An aspartate in a loop of the target, an XRE family transcriptional regulator from Hyphomicrobiales, stood out at the binding site because the starting antibody Fv engaged both its backbone and its charge. All structures and changes in binding described here were computed, not measured.

The target sequence was: MQKEDWRARLSTALEKSDKSKRAVSLAAGLGPGYIHSILSEGKDPTVDNLIAVANALDVSVSYLLYGYDLTPETEKILSLLEKNPEARAGVFRILRSLQDN

The starting design was: VH: DVQLQESGPSLVKPSQTLSLTCSVTGDSVRYGGWSWIRKFPGNRLEYMGYVRFNGNVYYNPSLKSRISITRDTSKNQYYLDLNSVTTEDTATYYCANKGGVYWGQGTLVTVSA VL: DIVLTQSPATLSVTPGNSVSLSCRASQSLDDRFHWYQQKSHESPRLLIKFISTLMSGIPSRFSGSGSGTDFTLSINSVETEDFGMYFCQQALSDQKTFGGGTKLEIK

Here is the predicted structure of the unmutated complex.
Amino acid sequence: MQKEDWRARLSTALEKSDKSKRAVSLAAGLGPGYIHSILSEGKDPTVDNLIAVANALDVSVSYLLYGYDLTPETEKILSLLEKNPEARAGVFRILRSLQDN
Amino acid sequence: DVQLQESGPSLVKPSQTLSLTCSVTGDSVRYGGWSWIRKFPGNRLEYMGYVRFNGNVYYNPSLKSRISITRDTSKNQYYLDLNSVTTEDTATYYCANKGGVYWGQGTLVTVSA
Amino acid sequence: DIVLTQSPATLSVTPGNSVSLSCRASQSLDDRFHWYQQKSHESPRLLIKFISTLMSGIPSRFSGSGSGTDFTLSINSVETEDFGMYFCQQALSDQKTFGGGTKLEIK
Repeated sequence: MQKEDWRARLSTALEKSDKSKRAVSLAAGLGPGYIHSILSEGKDPTVDNLIAVANALDVSVSYLLYGYDLTPETEKILSLLEKNPEARAGVFRILRSLQDN
Repeated sequence: DVQLQESGPSLVKPSQTLSLTCSVTGDSVRYGGWSWIRKFPGNRLEYMGYVRFNGNVYYNPSLKSRISITRDTSKNQYYLDLNSVTTEDTATYYCANKGGVYWGQGTLVTVSA
Repeated sequence: DIVLTQSPATLSVTPGNSVSLSCRASQSLDDRFHWYQQKSHESPRLLIKFISTLMSGIPSRFSGSGSGTDFTLSINSVETEDFGMYFCQQALSDQKTFGGGTKLEIK
């Protein structure tokens, strides 16, 4: 995931939020300028800080990093694949064939 | 462009449940927060509550025993259910994102015998 | 509950003149204070969030100020499109409330 993609999604989440940059920073348990430091000064957050920021903005960290998050259905599929490794190659072939259409 | 649209009955009888749907396009109800607000005759606005990305809800304490806000992420919709309505629930109902940036057009619901 | 009291209830103004709308809170607020405009037969529109942050597309003649319990929406050189209802909102916590509104009308 490229840095600028997740910072852009963070900015979009702020525009939709009922919290200011300062309010998000404080709700995440961080200094009041933390969001400014991430967006304007290029600071790289720790994982724990990014999780707290995401929650304050009503998004998952998966959304910030990847542009979507895993649904409960997708999590169940992944769990089944972990339990049934012999099926992984078959599932991969099915999914690749759908992309080739 | 994000668009929200309310749908549901315009007339509900007292003691019934008022059920409304908000259909969202241009954004996903899986992310952010999604609210219901109503405007009474006489221009008083009341914030009813919201549902968040993780499924958690907030309900206005004045409505807590009667209100339910849910969503269906596969249809990209979220819902208001208000139980045991009275004529005092007559209002224009709006769906809006939690930050108040996007609003539906509103739907007038009249509660009358 | 946090009560927001808007004054005046009605404000009559000639286009071109400037006005200020008042909103007072029953307790001190942080920056989670917003102004909405609602014209006849329209949905509320967010004008200013966080006391003074003008939303994209809102004309620069609108501005917001205040702190604590006292907040002001100012409109410099009112235009005919500005007439309608104006509501303040506090969102200090999830228990959001609105003011009773100020009707801005032509004098």

Binder residues carry the prefix HC (heavy chain) or LC (light chain), and residues without a prefix belong to the target. Numbering is sequential along each chain and follows no antibody scheme. The aspartate, D58, formed a backbone hydrogen bond with HC G32 and salt bridges with HC R52 and HC K98. Another target loop, containing D18, K19 and S20, lay against LC F50. Each mutant was made from and compared with the working design, the best obtained up to that point.

The first substitution, F to G at HC position 53, gave a predicted loss of affinity. The phenylalanine, in CDR-H2, had rested against D58, V59 and S60. The glycine could not be placed reliably, but removing the ring presumably left this patch uncovered.

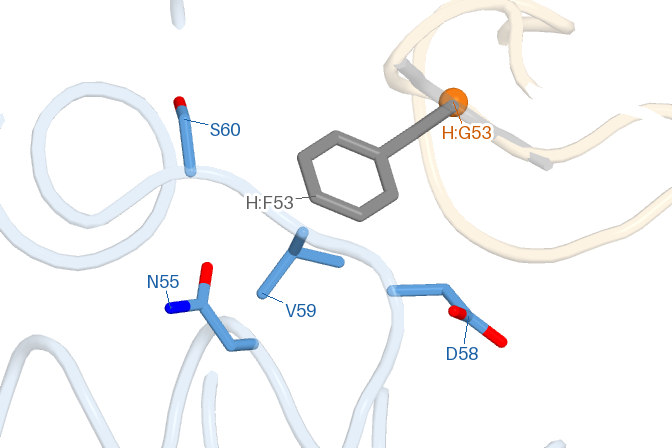
HC position 53, with the old F in gray, the new G in orange and target residues N55, D58, V59 and S60 in blue. The close-ups each come from a single predicted structure, whose polar contacts are dashed; some don't hold up in repeat predictions, and the text doesn't count them.

Following D to N at HC position 27, the binder was expected to hold the target less tightly. The CDR-H1 aspartate had formed a salt bridge with K16, which the asparagine only grazed. Because these side chains are similar in size, the missing negative charge was the likely cause.

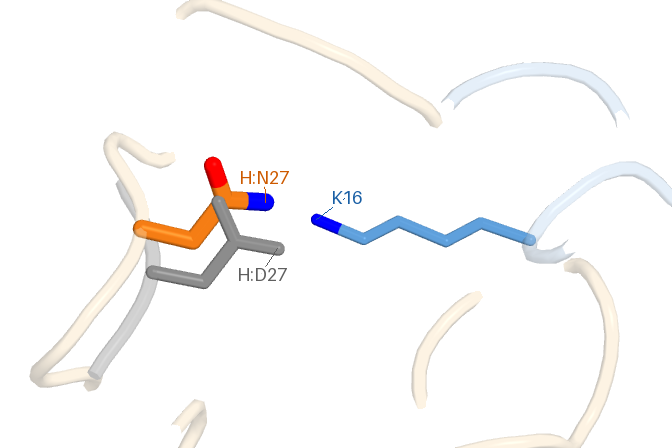
D to N at HC position 27, beside target K16.

With K to H at HC position 98, modelled binding fell relative to the working design. This CDR-H3 lysine had packed against and formed salt bridges with both D18 and D58, despite the like charge of K19 nearby. Histidine offered only a hydrogen bond to D18. Being shorter and mostly neutral, it was probably unable to serve both carboxylates.

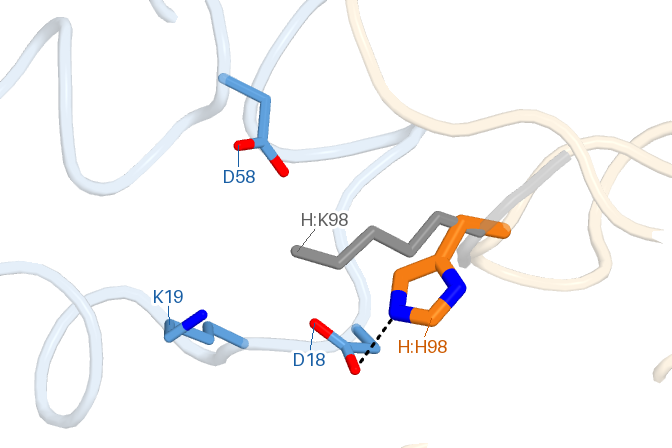
K to H at HC position 98, with target D18, K19 and D58.

For F to S at HC position 53 together with N to W at HC position 97, the prediction was a large loss of affinity. The phenylalanine had covered D58 through S60, and the CDR-H3 asparagine had hydrogen-bonded to the K16 backbone. Neither replacement could be positioned with confidence, and the loss could not be divided between them. The starting sequence remained the working design.

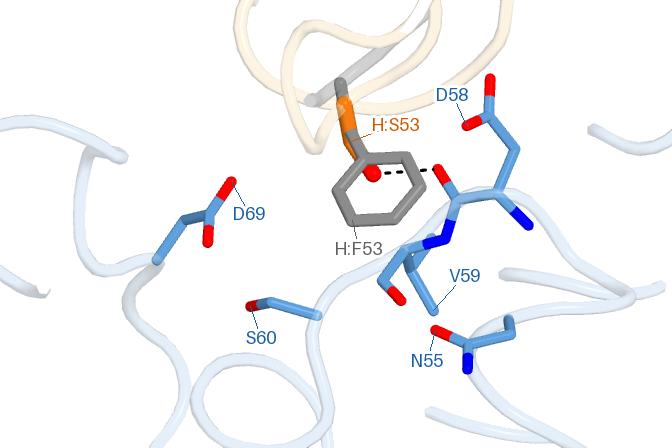
F to S at HC position 53, with target N55, D58, V59, S60 and D69.

After R to L at LC position 32, the binder was predicted to bind more tightly. The CDR-L1 arginine had made only marginal contact with D18 and K19, whereas leucine settled against A23 in a target helix. Elsewhere, LC D30 gained a salt bridge with R22, HC F53 reached N55, and LC K96 packed against D18. A nonpolar side chain plausibly suited the alanine methyl group and removed a positive charge from the vicinity of K19. The substitution was carried forward.

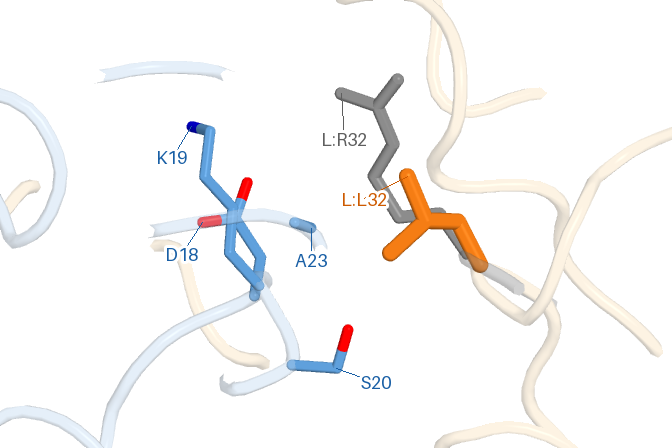
R to L at LC position 32, with target D18, K19, S20 and A23.

Y to R at HC position 31 raised computed binding above that of the working design. The CDR-H1 tyrosine had lain against Y63 and D69 and hydrogen-bonded to the D69 backbone. Arginine kept the Y63 contact and formed a salt bridge with D69, although HC K98 lost its packing against D58. Its slender, charged side chain may have fitted this aromatic and acidic surface better than a ring. This mutant became the working design.

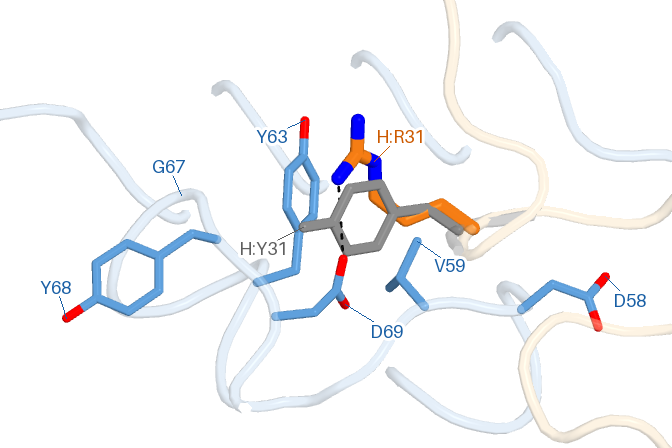
Y to R at HC position 31, with target residues including Y63, Y68 and D69.

The predicted outcome of R to Y at HC position 30 was essentially unchanged affinity. In the working design, this CDR-H1 arginine leaned on D69 and T71 without the salt bridge it had made at the start. Tyrosine touched the same residues, suggesting that either side chain could supply the packing. Arginine was kept.

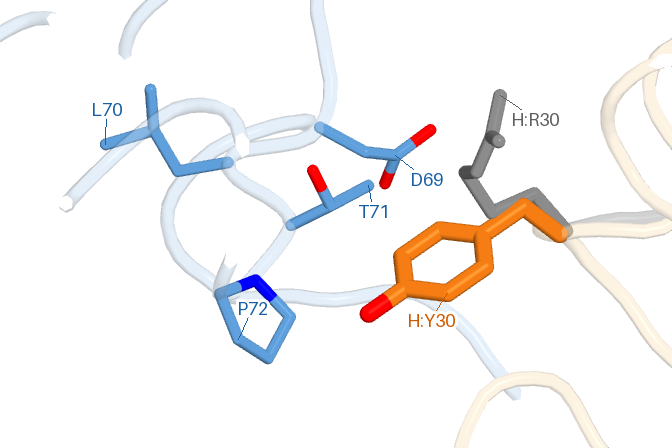
R to Y at HC position 30, with target D69, L70, T71 and P72.

Following R to I at HC position 31, the mutant was expected to bind about as tightly as the working design. Isoleucine preserved the Y63 contact but could not pair with D69. HC R30 took over that salt bridge and HC K98 again packed against D58, which may have compensated. A charge at HC position 31 thus appeared dispensable in this setting, but the substitution was not adopted.

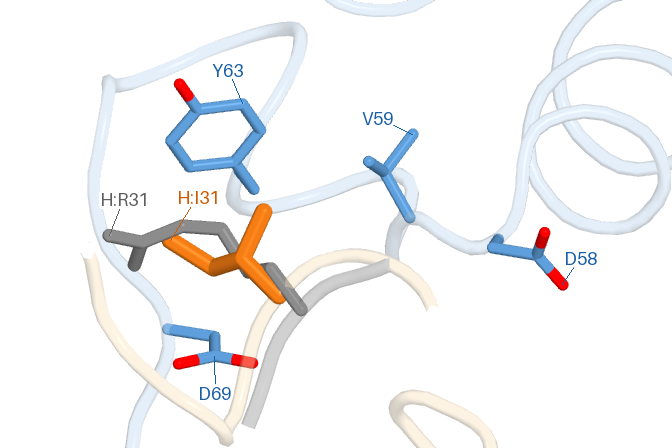
R to I at HC position 31, with target D58, V59, Y63 and D69.

Combining V to I at HC position 101 with A to T at LC position 91 moved predicted binding up. In CDR-H3, valine had only brushed E15 and K16, while the larger isoleucine packed against K16. In CDR-L3, alanine had scarcely reached D18, while threonine rested against it and hydrogen-bonded to its backbone. HC N97 lost its bond to the K16 backbone, and HC K98 and LC K96 no longer packed against D18. The modest enlargements probably filled gaps, although neither was tested alone. Both entered the working design.

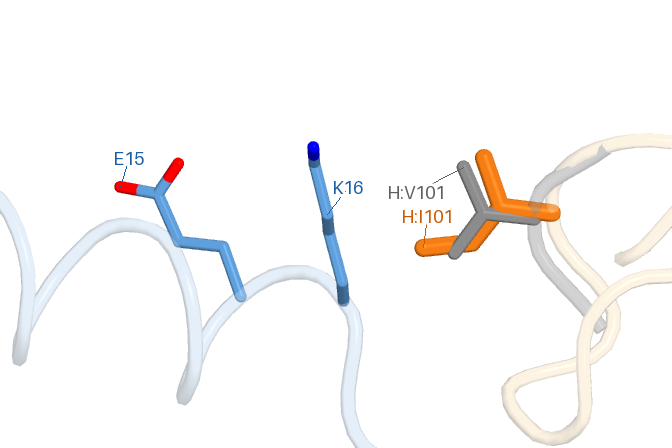
V to I at HC position 101, with target E15 and K16.

For G to N at HC position 33, the computed result was a large drop in affinity. The CDR-H1 glycine had hardly touched D58, and asparagine added a hydrogen bond to it, so the contacts did not explain the result. One possibility was that a side chain strained the loop next to HC G32, the backbone partner of D58.

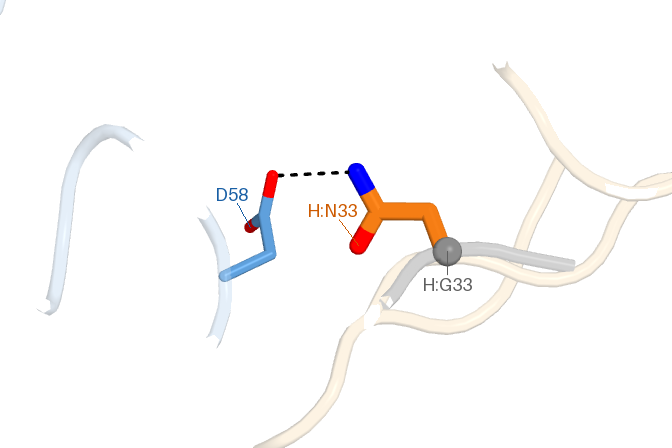
G to N at HC position 33, beside target D58.

After F to W at HC position 53, the binder was predicted to bind less tightly. Tryptophan still covered D58, V59 and S60 but gave up the contact phenylalanine had made with N55, while HC R31 gained packing against D69. Taken with the glycine mutant, this suggested that the patch suited a ring of phenylalanine's size and shape.

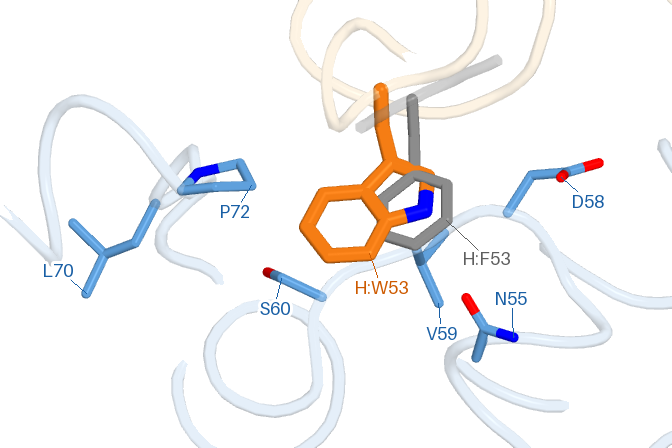
F to W at HC position 53, with target residues including N55, D58, V59 and S60.

V to I at HC position 29 left modelled binding about level with the working design. Neither residue made a persistent contact with the target from this CDR-H1 position, so the extra carbon apparently had little bearing on the interface. Valine was retained.

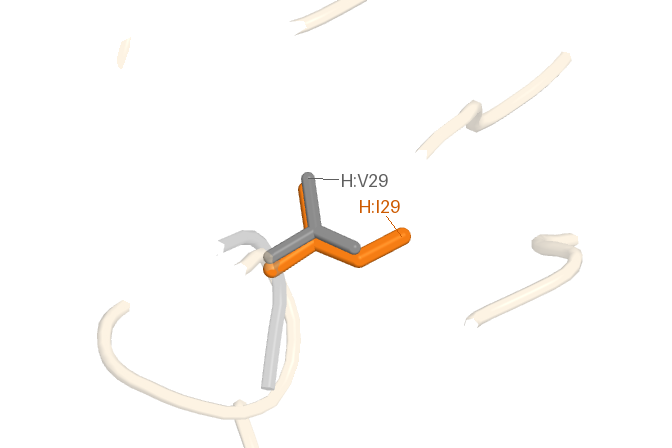
V to I at HC position 29, with no target residue close enough to be drawn.

G to D at HC position 99 carried a predicted loss of affinity. The CDR-H3 glycine had only skimmed K16, S17 and D18. Aspartate packed along this stretch and hydrogen-bonded to the D18 backbone, and LC K49 gained a bond to the S17 backbone. However, the new carboxylate sat close to that of D18, and their repulsion probably outweighed the added contacts.

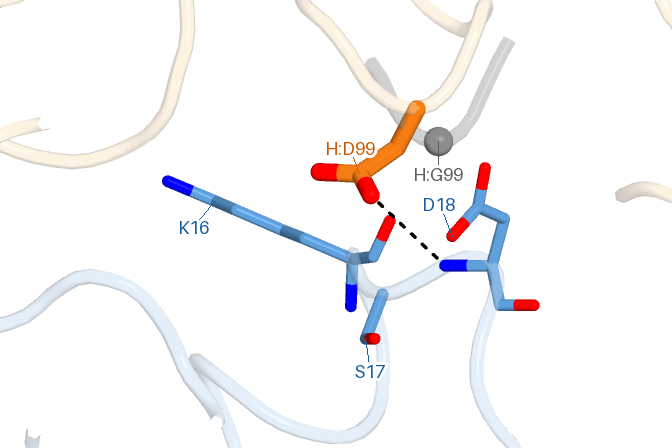
G to D at HC position 99, with target K16, S17 and D18.

Following R to W at HC position 31, weaker binding was expected. Tryptophan kept the contact with Y63 and extended to Y68, but the salt bridge with D69 disappeared. Unlike in the isoleucine mutant, HC R30 did not take it over. The unreplaced charge pair could have been responsible, as could aromatic bulk, since tyrosine had also fared worse than arginine.

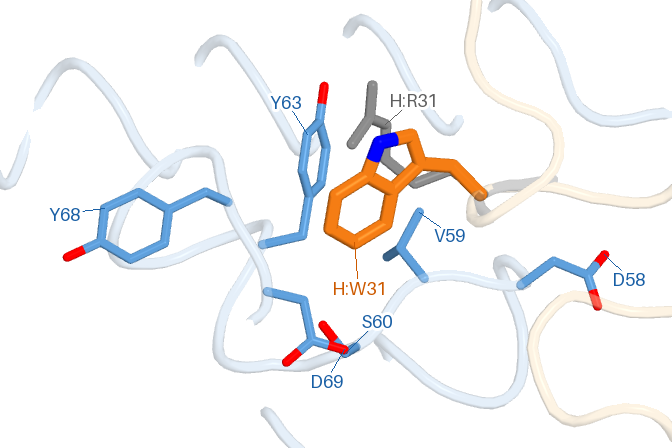
R to W at HC position 31, with target residues including Y63, Y68 and D69.

With K to L at LC position 96, computed binding stayed roughly flat. The CDR-L3 lysine had formed a salt bridge with D18, whereas leucine made no lasting target contact. HC K98 switched its salt bridge from D58 to D18 and packed there, and HC R31 gained contact with V59. D18 therefore still had a positive partner, which may have offset the change. Lysine stayed in the working design.

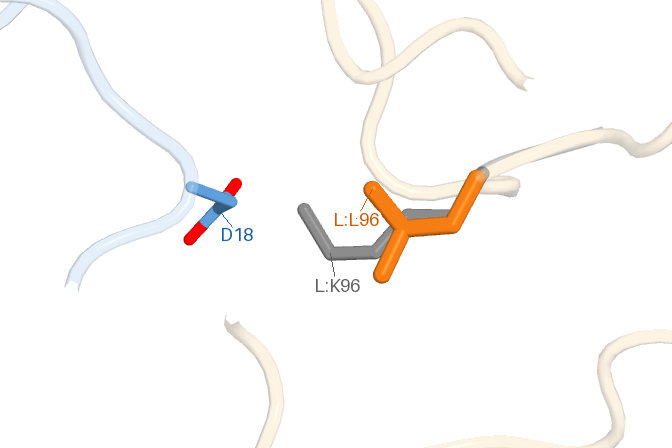
K to L at LC position 96, beside target D18.

For K to R at LC position 96, the prediction was reduced affinity. Arginine preserved the salt bridge with D18, but LC T91 lost its hydrogen bond to the D18 backbone. Since leucine had been tolerated, the likely problem was that the broad guanidinium group disturbed this neighbouring bond.

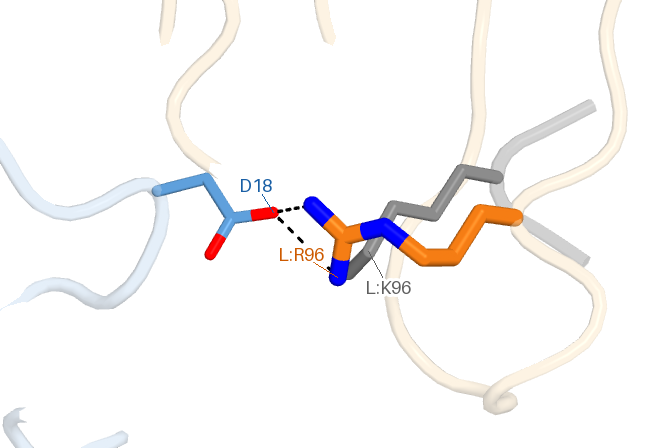
K to R at LC position 96, beside target D18.

The best design overall combined Y to R at HC position 31, V to I at HC position 101, R to L at LC position 32 and A to T at LC position 91. It was predicted to bind far better than the starting design, and its interface was modelled with confidence.

Its sequence was: VH: DVQLQESGPSLVKPSQTLSLTCSVTGDSVRRGGWSWIRKFPGNRLEYMGYVRFNGNVYYNPSLKSRISITRDTSKNQYYLDLNSVTTEDTATYYCANKGGIYWGQGTLVTVSA VL: DIVLTQSPATLSVTPGNSVSLSCRASQSLDDLFHWYQQKSHESPRLLIKFISTLMSGIPSRFSGSGSGTDFTLSINSVETEDFGMYFCQQTLSDQKTFGGGTKLEIK

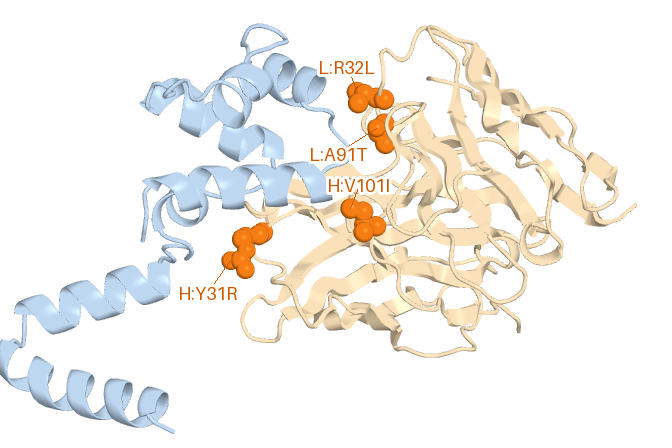
The whole final complex, with the target in pale blue, the binder in pale orange and side chains that differ from the start as orange spheres.

Taken together, the predictions favoured a binder that engaged the loops around both D58 and D18. At D58, the final design retained the backbone bond from HC G32 and salt bridges from HC R52 and HC K98, though only the last of these positions was varied, with lysine preferred over histidine. Phenylalanine was the best residue tried at HC position 53, covering N55 and D58 through S60. K16 called for a negative charge at HC position 27, and the surface around Y63 suited arginine or isoleucine at HC position 31, in each case with a binder arginine paired to D69. Leucine at LC position 32 was favoured against A23, as was the combination of HC I101 against K16 and LC T91 against D18.

The predictions disfavoured tyrosine or tryptophan at HC position 31, arginine at LC positions 32 and 96, an acid at HC position 99 beside D18, and especially asparagine in place of HC G33. Additional contacts did not by themselves improve modelled binding, which appeared to depend more on complementary charges and on side chains that fitted without disturbing their neighbours.